Reshaping a minibinder for a Bradyrhizobium MarR regulator

The target is a MarR family winged helix-turn-helix transcriptional regulator from Bradyrhizobium: MSRDTTRQQPSPSAKGHRTSKQTAPSDRIIGEVGWDIAAINVHLEDIRRTWARALGVSGPQWLILMAIGDLDQGAGVSVGDVSAKINVRSPFVTAETKMLEKGGFVTRTASPADGRVVLMSLTEKARKAITSLAAKRRKLDETIFADLGHERLEDFREVLSTIKRRMEKVALQLELDASKPDV

The starting design is a 65-residue minibinder: MTKEEFADIEYYLKDKLDYYLLEEDGSGSSDGDSEEEGDKLFEKLSKKKAKFEKAMKKLYNYLFE

Predicted structure:
């Protein structure tokens, strides 16, 4: 800890335009962020699996239950709403929610507004099971996000959301490029 | 291997079946009818889980009988 750089002021450039703080990020910091995202994802999967096991469901099923709970404002949620929230294809959500319905965790009902639309809600069994884990989950969240500050965490969320959207776009472009024979 | 270690491994592997289904649906799938495709995936997942459970039961009996 003895010496990060001295507290030297940045070299003042007499130009009053875009500051050097807005310069392009280095390859090294981009690489480091990528490794951190990958590691965070591995740990999130392990943590979700812990909660999922307590309910007797899979990790992806737990994520679906959380999404239904987050999105439902009293009238249920559609397969498409969940698909968009957790970024997975609708057929997967359909298959897993049918499994969850069979297990007594989700109800599926026809929408009163459009009988062809299926609305999903958590059952009382699911709500009780999720609630029974709430204190434990809250404690882990407090540990993970301790001392980061509300504003800093909000800023981080916006940066992360931006990166997420850009990665989605790049992934689609790469799929498009791979399907075109243009050396 | 203990019975608890077996149960941990069984849960982990069963959890991975859902991830395989997620990866597999990215190729050759129709995007025109998500409910019909979802029904096919439900049947496929159900069959894979039943096969897995049967296999794990046989292995349990072999190890702990």
């Amino acid at each position: 800890m003895s010496r990060d750089t001295t507290r030297q002021q940045p070299s003042p450039s007499a130009k009053g335009h875009r500051t050097s703080k807005q310069t392009a990020p280095s390859d090294r910091i981009i690489g480091e962020v990528g490794w951190d995202i990958a590691a965070i994802n591995v740990h999130l999967e392990d943590i979700r699996r812990t909660w999922a096991r307590a309910l007797g469901v899979s990790g992806p099923q737990w994520l679906i239950l959380m999404a239904i709970g987050d999105l439902d404002q009293g009238a249920g949620v559609s397969v498409g709403d969940v698909s968009a929230k957790i970024n997975v294809r609708s057929p997967f959500v359909t298959a897993e929610t049918k499994m969850l319905e069979k297990g007594g965790f989700v109800t599926r009902t026809a929408s009163p507004a459009d009988g062809r639309v299926v609305l999903m809600s958590l059952t009382e069994k699911a709500r009780k099971a999720i609630t029974s884990l709430a204190a434990k989950r809250r404690k882990l969240d407090e540990t993970i996000f301790a001392d980061l500050g509300h504003e800093r965490l909000e800023d981080f969320r916006e940066v992360l959301s931006t990166i997420k959207r850009r990665m989605e776009k790049v992934a689609l472009q790469l799929e498009l490029d791979a399907s075109k024979p243009d050396v | 291997m203990t019975k608890e270690e077996f149960a941990d491994i069984e849960y982990y592997l069963k959890d991975k079946l859902d991830y395989y289904l997620l990866e597999e649906d990215g190729s050759g799938s129709s995007d025109g009818d998500s409910e019909e495709e979802g029904d096919k995936l439900f049947e496929k997942l159900s069959k894979k889980k039943a096969k897995f459970e049967k296999a794990m039961k046989k292995l349990y009996n072999y190890l702990f009988e």

The binder's first helix runs from target Arg49 and Arg53 past Ser58 and Pro60 to Phe92. Its second helix lies along target Pro91, Ala95, Lys98, Met99 and Lys102. All structures and binding effects here are computed, not measured. Each trial modifies the best design so far and is compared with it.

Does p.Asp18Glu + p.Leu41Ile make this binder stickier to the target? No, it is predicted to be less sticky. The longer Glu18 keeps the hydrogen bond to target Ser58 and stays near the like-charged Glu96, but loses contact with Pro60. Binder Ile41 touches target Phe92 and Ala95 as well as Pro91, yet that wider reach does not rescue the pair.

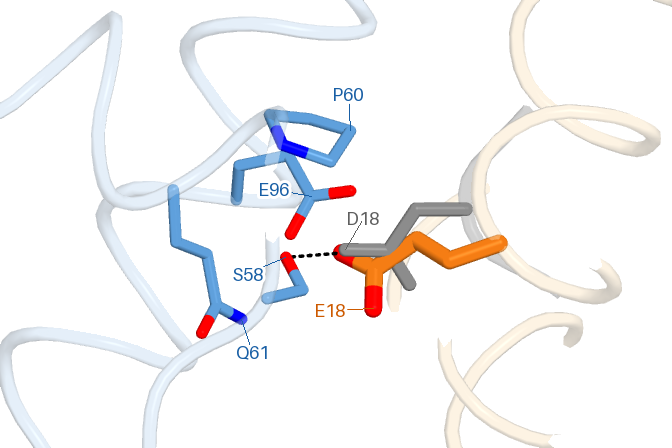
Position 18 in p.Asp18Glu, with the old side chain gray, the new one orange, and target Ser58, Pro60, Gln61 and Glu96 blue. Here and below, any dashes link polar atoms that lie close in one sampled model; the text goes by what most predictions agree on, which may be fewer bonds.

Suppose p.Ala7Leu + p.Asp8Pro were present. Would this be a poorer binder? Yes, a poorer one is predicted. Leu7 finds no stable partner, and Pro8 rests against target Arg53 without the aspartate's salt bridge. Binder Ser34 also leaves target Pro91. The lost charge pair may matter, as may proline's tendency to disturb helices.

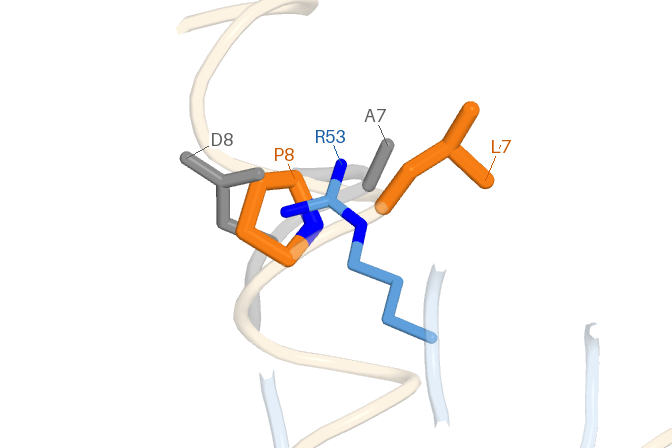
The substitutions p.Ala7Leu + p.Asp8Pro beside target Arg53.

Gain, loss or no change from p.Asp8Phe + p.Leu45Val? A predicted loss. Phe8 touches target Arg53 but cannot pair with its charge, while the smaller Val45 still reaches target Met99. Binder Asp15 also stops packing against target Arg49, so a looser hold on the arginines is one plausible cause.

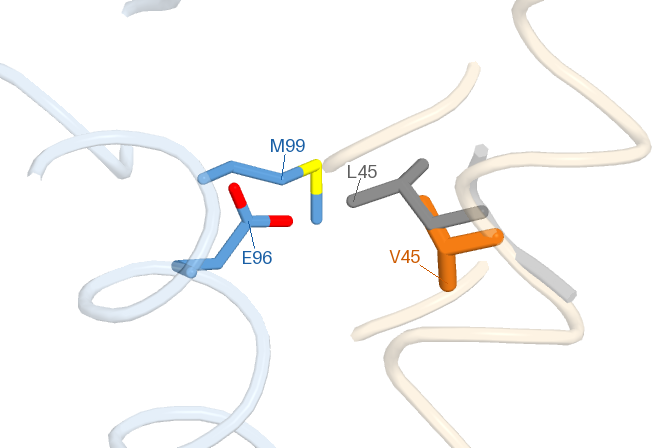
The substitution p.Leu45Val with target Glu96 and Met99.

Can p.Ala7Leu + p.Asp15Asn + p.Lys16Met + p.Leu41Phe be made without losing binding? No, binding is expected to drop. Asn15 keeps the hydrogen bond to the backbone of target Gly59 but gives up the salt bridge and packing with Arg49. Met16 removes a positive charge near that arginine, and Phe41 shifts from target Pro91 to Phe92 and Ala95. Neither the relieved repulsion nor a new salt bridge from binder Lys49 to target Glu96 appears to compensate. The starting design stays.

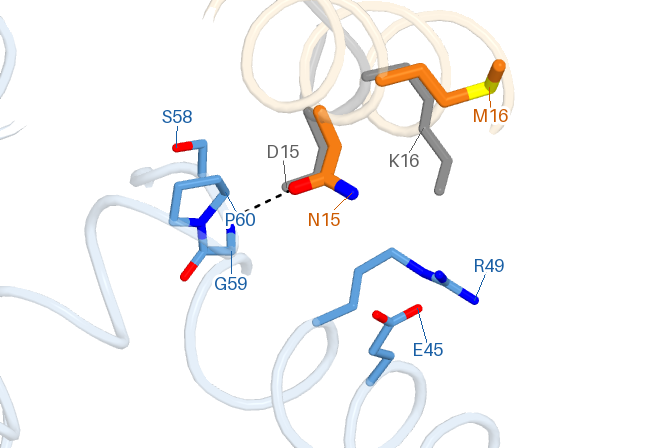
The substitutions p.Asp15Asn + p.Lys16Met near target Arg49, Ser58, Gly59 and Pro60.

Would p.Tyr11Gln + p.Ser27Tyr + p.Ser29Asp + p.Asp31Asn help or hurt the interaction? Help, by prediction. Gln11 loses the tyrosine's packing with target Arg49 and hydrogen bond to Arg53, but still touches Arg53 and bonds to the Val57 backbone. In the binder loop, Tyr27 brushes target residues 87 to 89, Asp29 makes a backbone hydrogen bond with target Glu175 despite their like charges, and Asn31 has no steady partner.

Elsewhere, binder Gly26 gains a backbone-to-backbone hydrogen bond with target Arg89, and binder Tyr19 and Leu22 add contacts with target Gly59 and Pro60, respectively. The helix and loop may therefore sit better, though no single substitution can be credited. All four are carried forward.

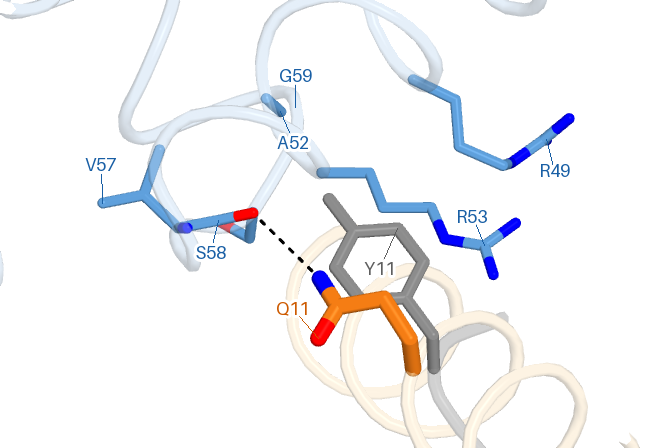
The substitution p.Tyr11Gln among target Arg49, Arg53 and Val57.

Up, down or flat: how does p.Leu22Val + p.Gly26Glu + p.Ser30Glu + p.Glu35Leu affect binding? Sharply down in the prediction, with no reliable bound arrangement. Beforehand, binder Leu22 nestles against target Pro60, Val88 and Phe92, binder Gly26 and Ser30 meet target Arg89, and binder Glu35 pairs with target Arg108. Shortening the leucine, restricting the loop or removing the charge could each contribute.

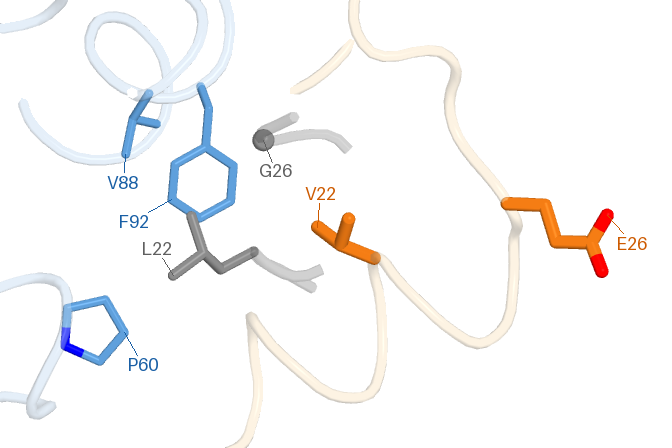
The substitutions p.Leu22Val + p.Gly26Glu, overlaid on the earlier design's pose, with target Pro60, Val88 and Phe92.

Does p.Asp18His + p.Leu21Glu + p.Asp25Glu + p.Gly26Val make the binder stickier? No, it is modelled as far less sticky. Its placement is too uncertain to give new contacts. The changes may disrupt the hydrogen bond from binder Asp18 to target Ser58, or the backbone bonds from binder Asp25 and Gly26 to target Arg89. Glu21 also puts a charge where leucine grazes target Phe92.

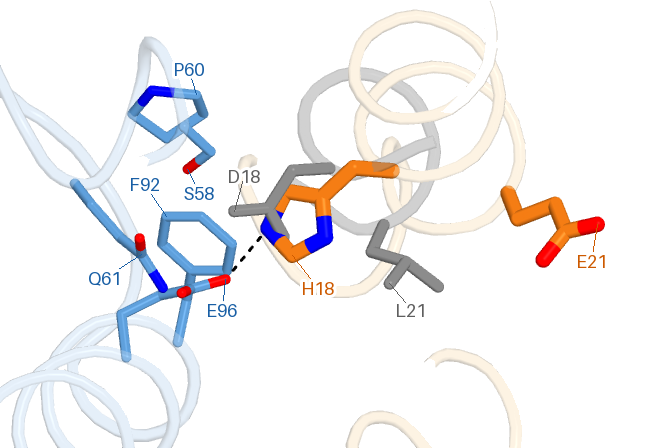
The substitutions p.Asp18His + p.Leu21Glu with target Ser58, Pro60, Phe92 and Glu96.

Suppose p.Leu45Phe + p.Lys49Phe were present. Would the binder be poorer? No, it is predicted to be better. Phe45 extends the leucine's contacts with target Phe92 and Met99 to Ala95 and Glu96. Phe49 stays against target Met99 while giving up the salt bridge to Glu96. Broader nonpolar coverage plausibly outweighs both that loss and the retreat of binder Leu41 from target Phe92 and Ala95. Both substitutions are kept.

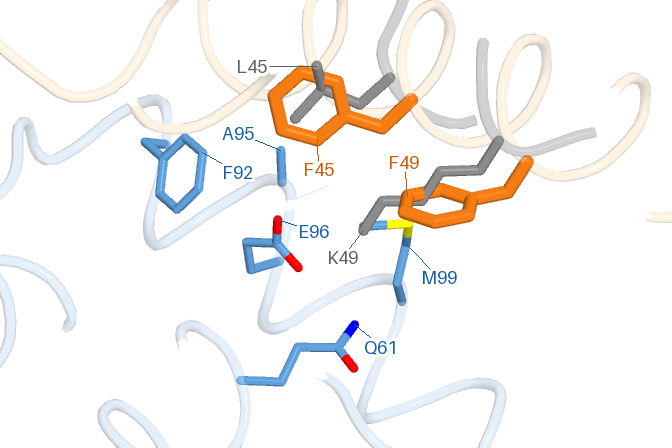
The substitutions p.Leu45Phe + p.Lys49Phe facing target Phe92, Ala95, Glu96 and Met99.

Gain, loss or no change from p.Asp8Glu + p.Asp33Tyr + p.Ser34Tyr + p.Asp39Trp? A large computed loss, and the complex cannot be modelled with confidence. Trp39 cannot reproduce the salt bridge to target Lys98, whereas Glu8 retains the charge that pairs with target Arg53. The tyrosines replace small loop residues skimming target Ser90 and Pro91, so crowding is also possible.

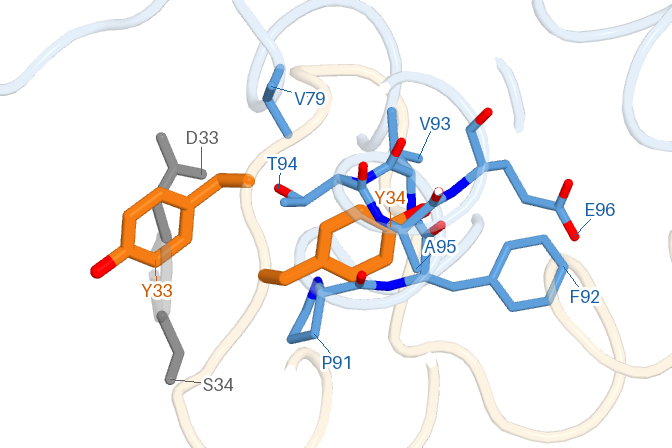
The substitutions p.Asp33Tyr + p.Ser34Tyr, overlaid on the earlier design's pose, near target Val79 and residues 91 to 96.

Can p.Asp8Tyr + p.Asp15His + p.Tyr27Phe + p.Phe42Asp be made without losing binding? No, predicted binding drops steeply. Tyr8 and His15 still touch target Arg53 and Arg49, but both salt bridges disappear, and Phe27 lacks the backbone hydrogen bond to target Arg89. Asp42 keeps contact with target Ala95 and Lys98 but falls short of Met99 and Lys102. Charge pairing and nonpolar packing probably both suffer.

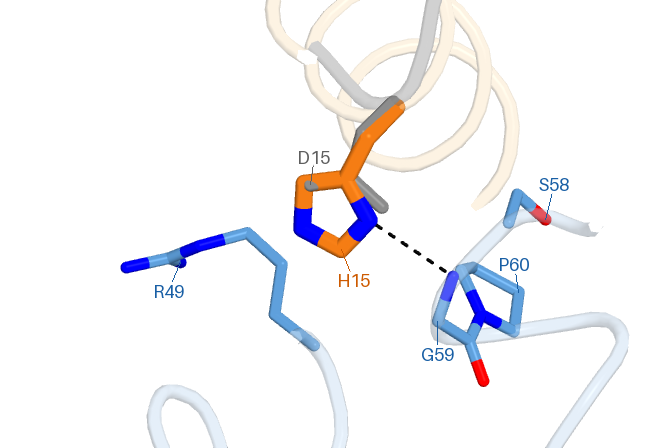
The substitution p.Asp15His beside target Arg49, Ser58, Gly59 and Pro60.

Would p.Gly28Trp + p.Glu37Arg help or hurt? It is predicted to hurt badly, leaving no trustworthy bound model. Binder Glu37 lies against target Pro91 and forms a salt bridge with Arg89, so reversing its charge may turn attraction into repulsion. Trp28 also adds bulk where glycine only grazes that same target arginine.

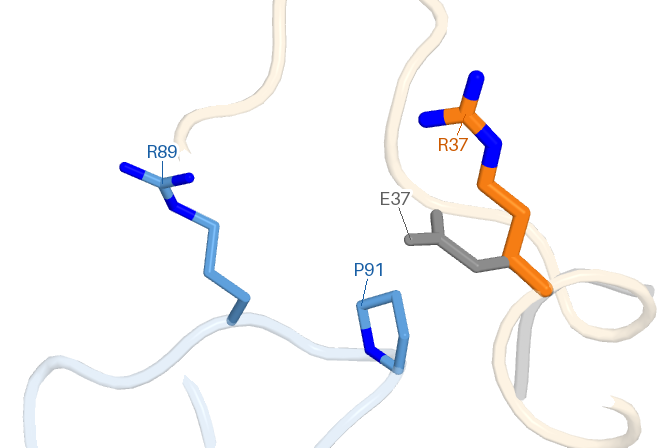
The substitution p.Glu37Arg with target Arg89 and Pro91.

Up, down or flat: where does p.Asp25Tyr + p.Asp39Glu take binding? Up, as computed. Tyr25 preserves the backbone hydrogen bond to target Arg89, although binder Tyr27 loses its own. Glu39 keeps the salt bridge to target Lys98 and now packs against it too. Its extra methylene may improve the fit, but the two effects are not separated. Both substitutions join the best design so far.

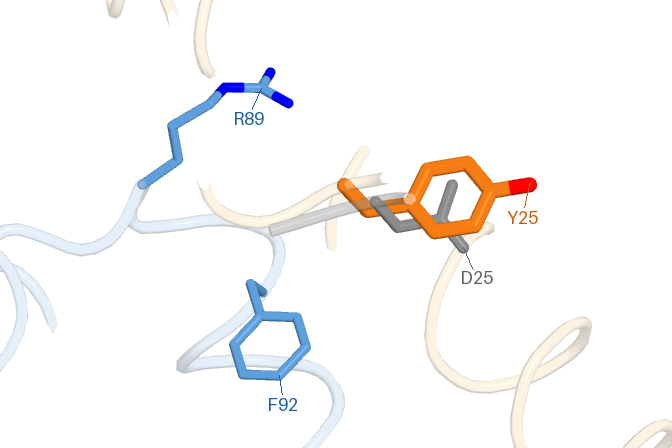
The substitution p.Asp25Tyr near target Arg89 and Phe92.

Does p.Tyr25Arg + p.Glu37Asp + p.Gly38Ser + p.Glu39Phe make the binder stickier? No, it is expected to be much less sticky, and its position becomes uncertain. Arg25 brings positive charge to a position that bonds with target Arg89, while Asp37 shortens that arginine's acidic partner. Ser38 adds a side chain near target Pro91, Thr94 and Ala95, and Phe39 removes the charge facing target Lys98. Any of these could be responsible.

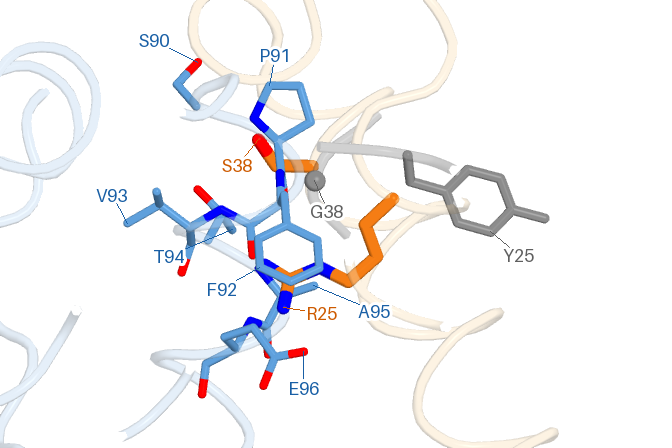
The substitutions p.Tyr25Arg + p.Gly38Ser, overlaid on the earlier design's pose, with target residues 90 to 96.

Suppose p.Glu39Asp + p.Phe49Arg were present. Would binding be poorer? Yes, in the prediction. Asp39 retains the salt bridge to target Lys98 but loses the packing. Binder Arg49 still touches target Met99 and adds a salt bridge to Glu96. This suggests that an extra charge pair does not repay the combined loss of the ring and the longer acid.

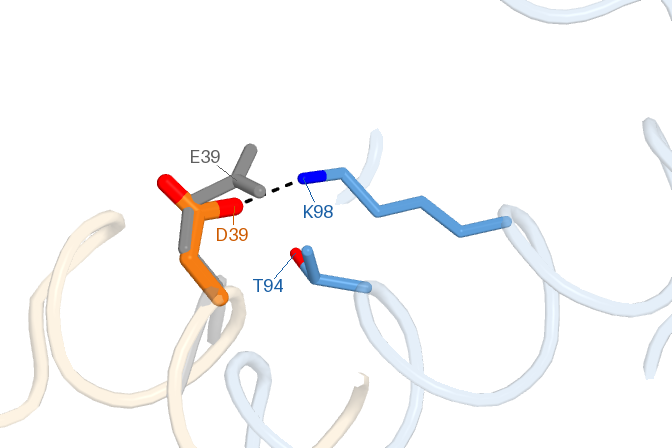
The substitution p.Glu39Asp beside target Thr94 and Lys98.

Gain, loss or no change from p.Asp8Ser + p.Tyr19Ile + p.Leu41Asp + p.Phe49Met? A large predicted loss. Ser8 gains a hydrogen bond to target Arg53, which Asp8 no longer holds steadily in the best design so far, but binder Gln11 stops packing there. Ile19 keeps target Pro60 and loses Gly59, Asp41 only skims target Pro91, and Met49 lets go of target Met99. Thinner packing along both helices is the likely explanation.

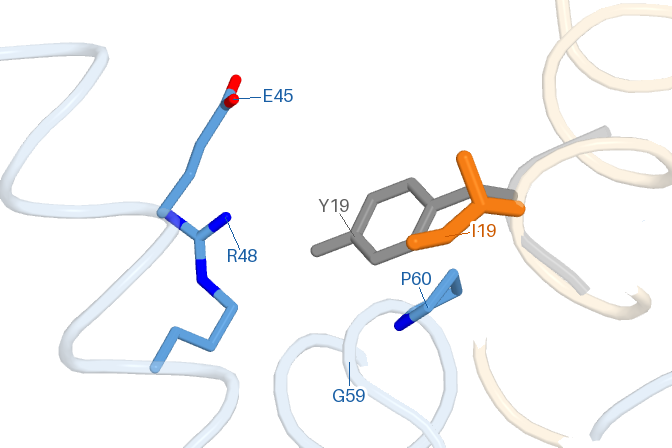
The substitution p.Tyr19Ile with target Glu45, Arg48, Gly59 and Pro60.

The best design overall carries p.Tyr11Gln + p.Asp25Tyr + p.Ser27Tyr + p.Ser29Asp + p.Asp31Asn + p.Asp39Glu + p.Leu45Phe + p.Lys49Phe. It is predicted to be far better than the start, with a confidently modelled interface: MTKEEFADIEQYLKDKLDYYLLEEYGYGDSNGDSEEEGEKLFEKFSKKFAKFEKAMKKLYNYLFE

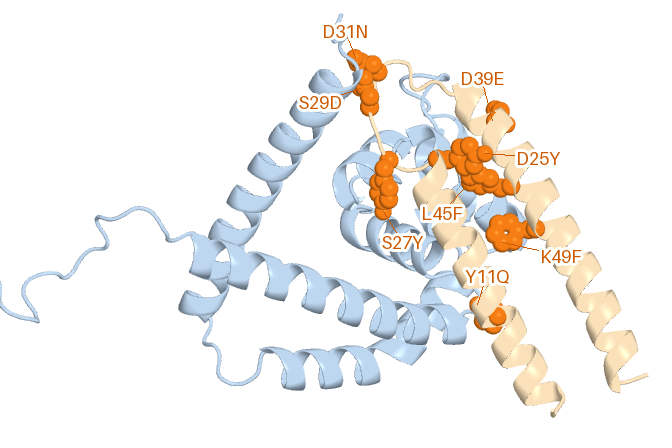
The final complex, with the target pale blue, the binder pale orange and side chains that differ from the start as orange spheres.

Against this target, the predictions favor a broad nonpolar face on the binder's second helix: Leu41 on target Pro91, and aromatic rings at 42, 45 and 49 around target Met99, reaching Phe92 and Ala95. Acids border this face, with binder Asp33 and Glu37 pairing with target Arg89, and binder Glu39 with target Lys98.

On the first helix, they favor polar Gln11, Asp15 and Asp18 for hydrogen bonds to target residues 57 to 59, and bulky Tyr19 and Leu22 over target Pro60. Binder positions 25 and 26 hold target Arg89 through the backbone, with glycine retained at 26.

The variants they disfavor remove or reverse acids facing the target's basic residues, shrink or charge the nonpolar contacts, put proline in the first helix, or enlarge the small binder residues at 26, 28, 33, 34 and 38. Because every trial combines substitutions, the preference at any one position remains an inference.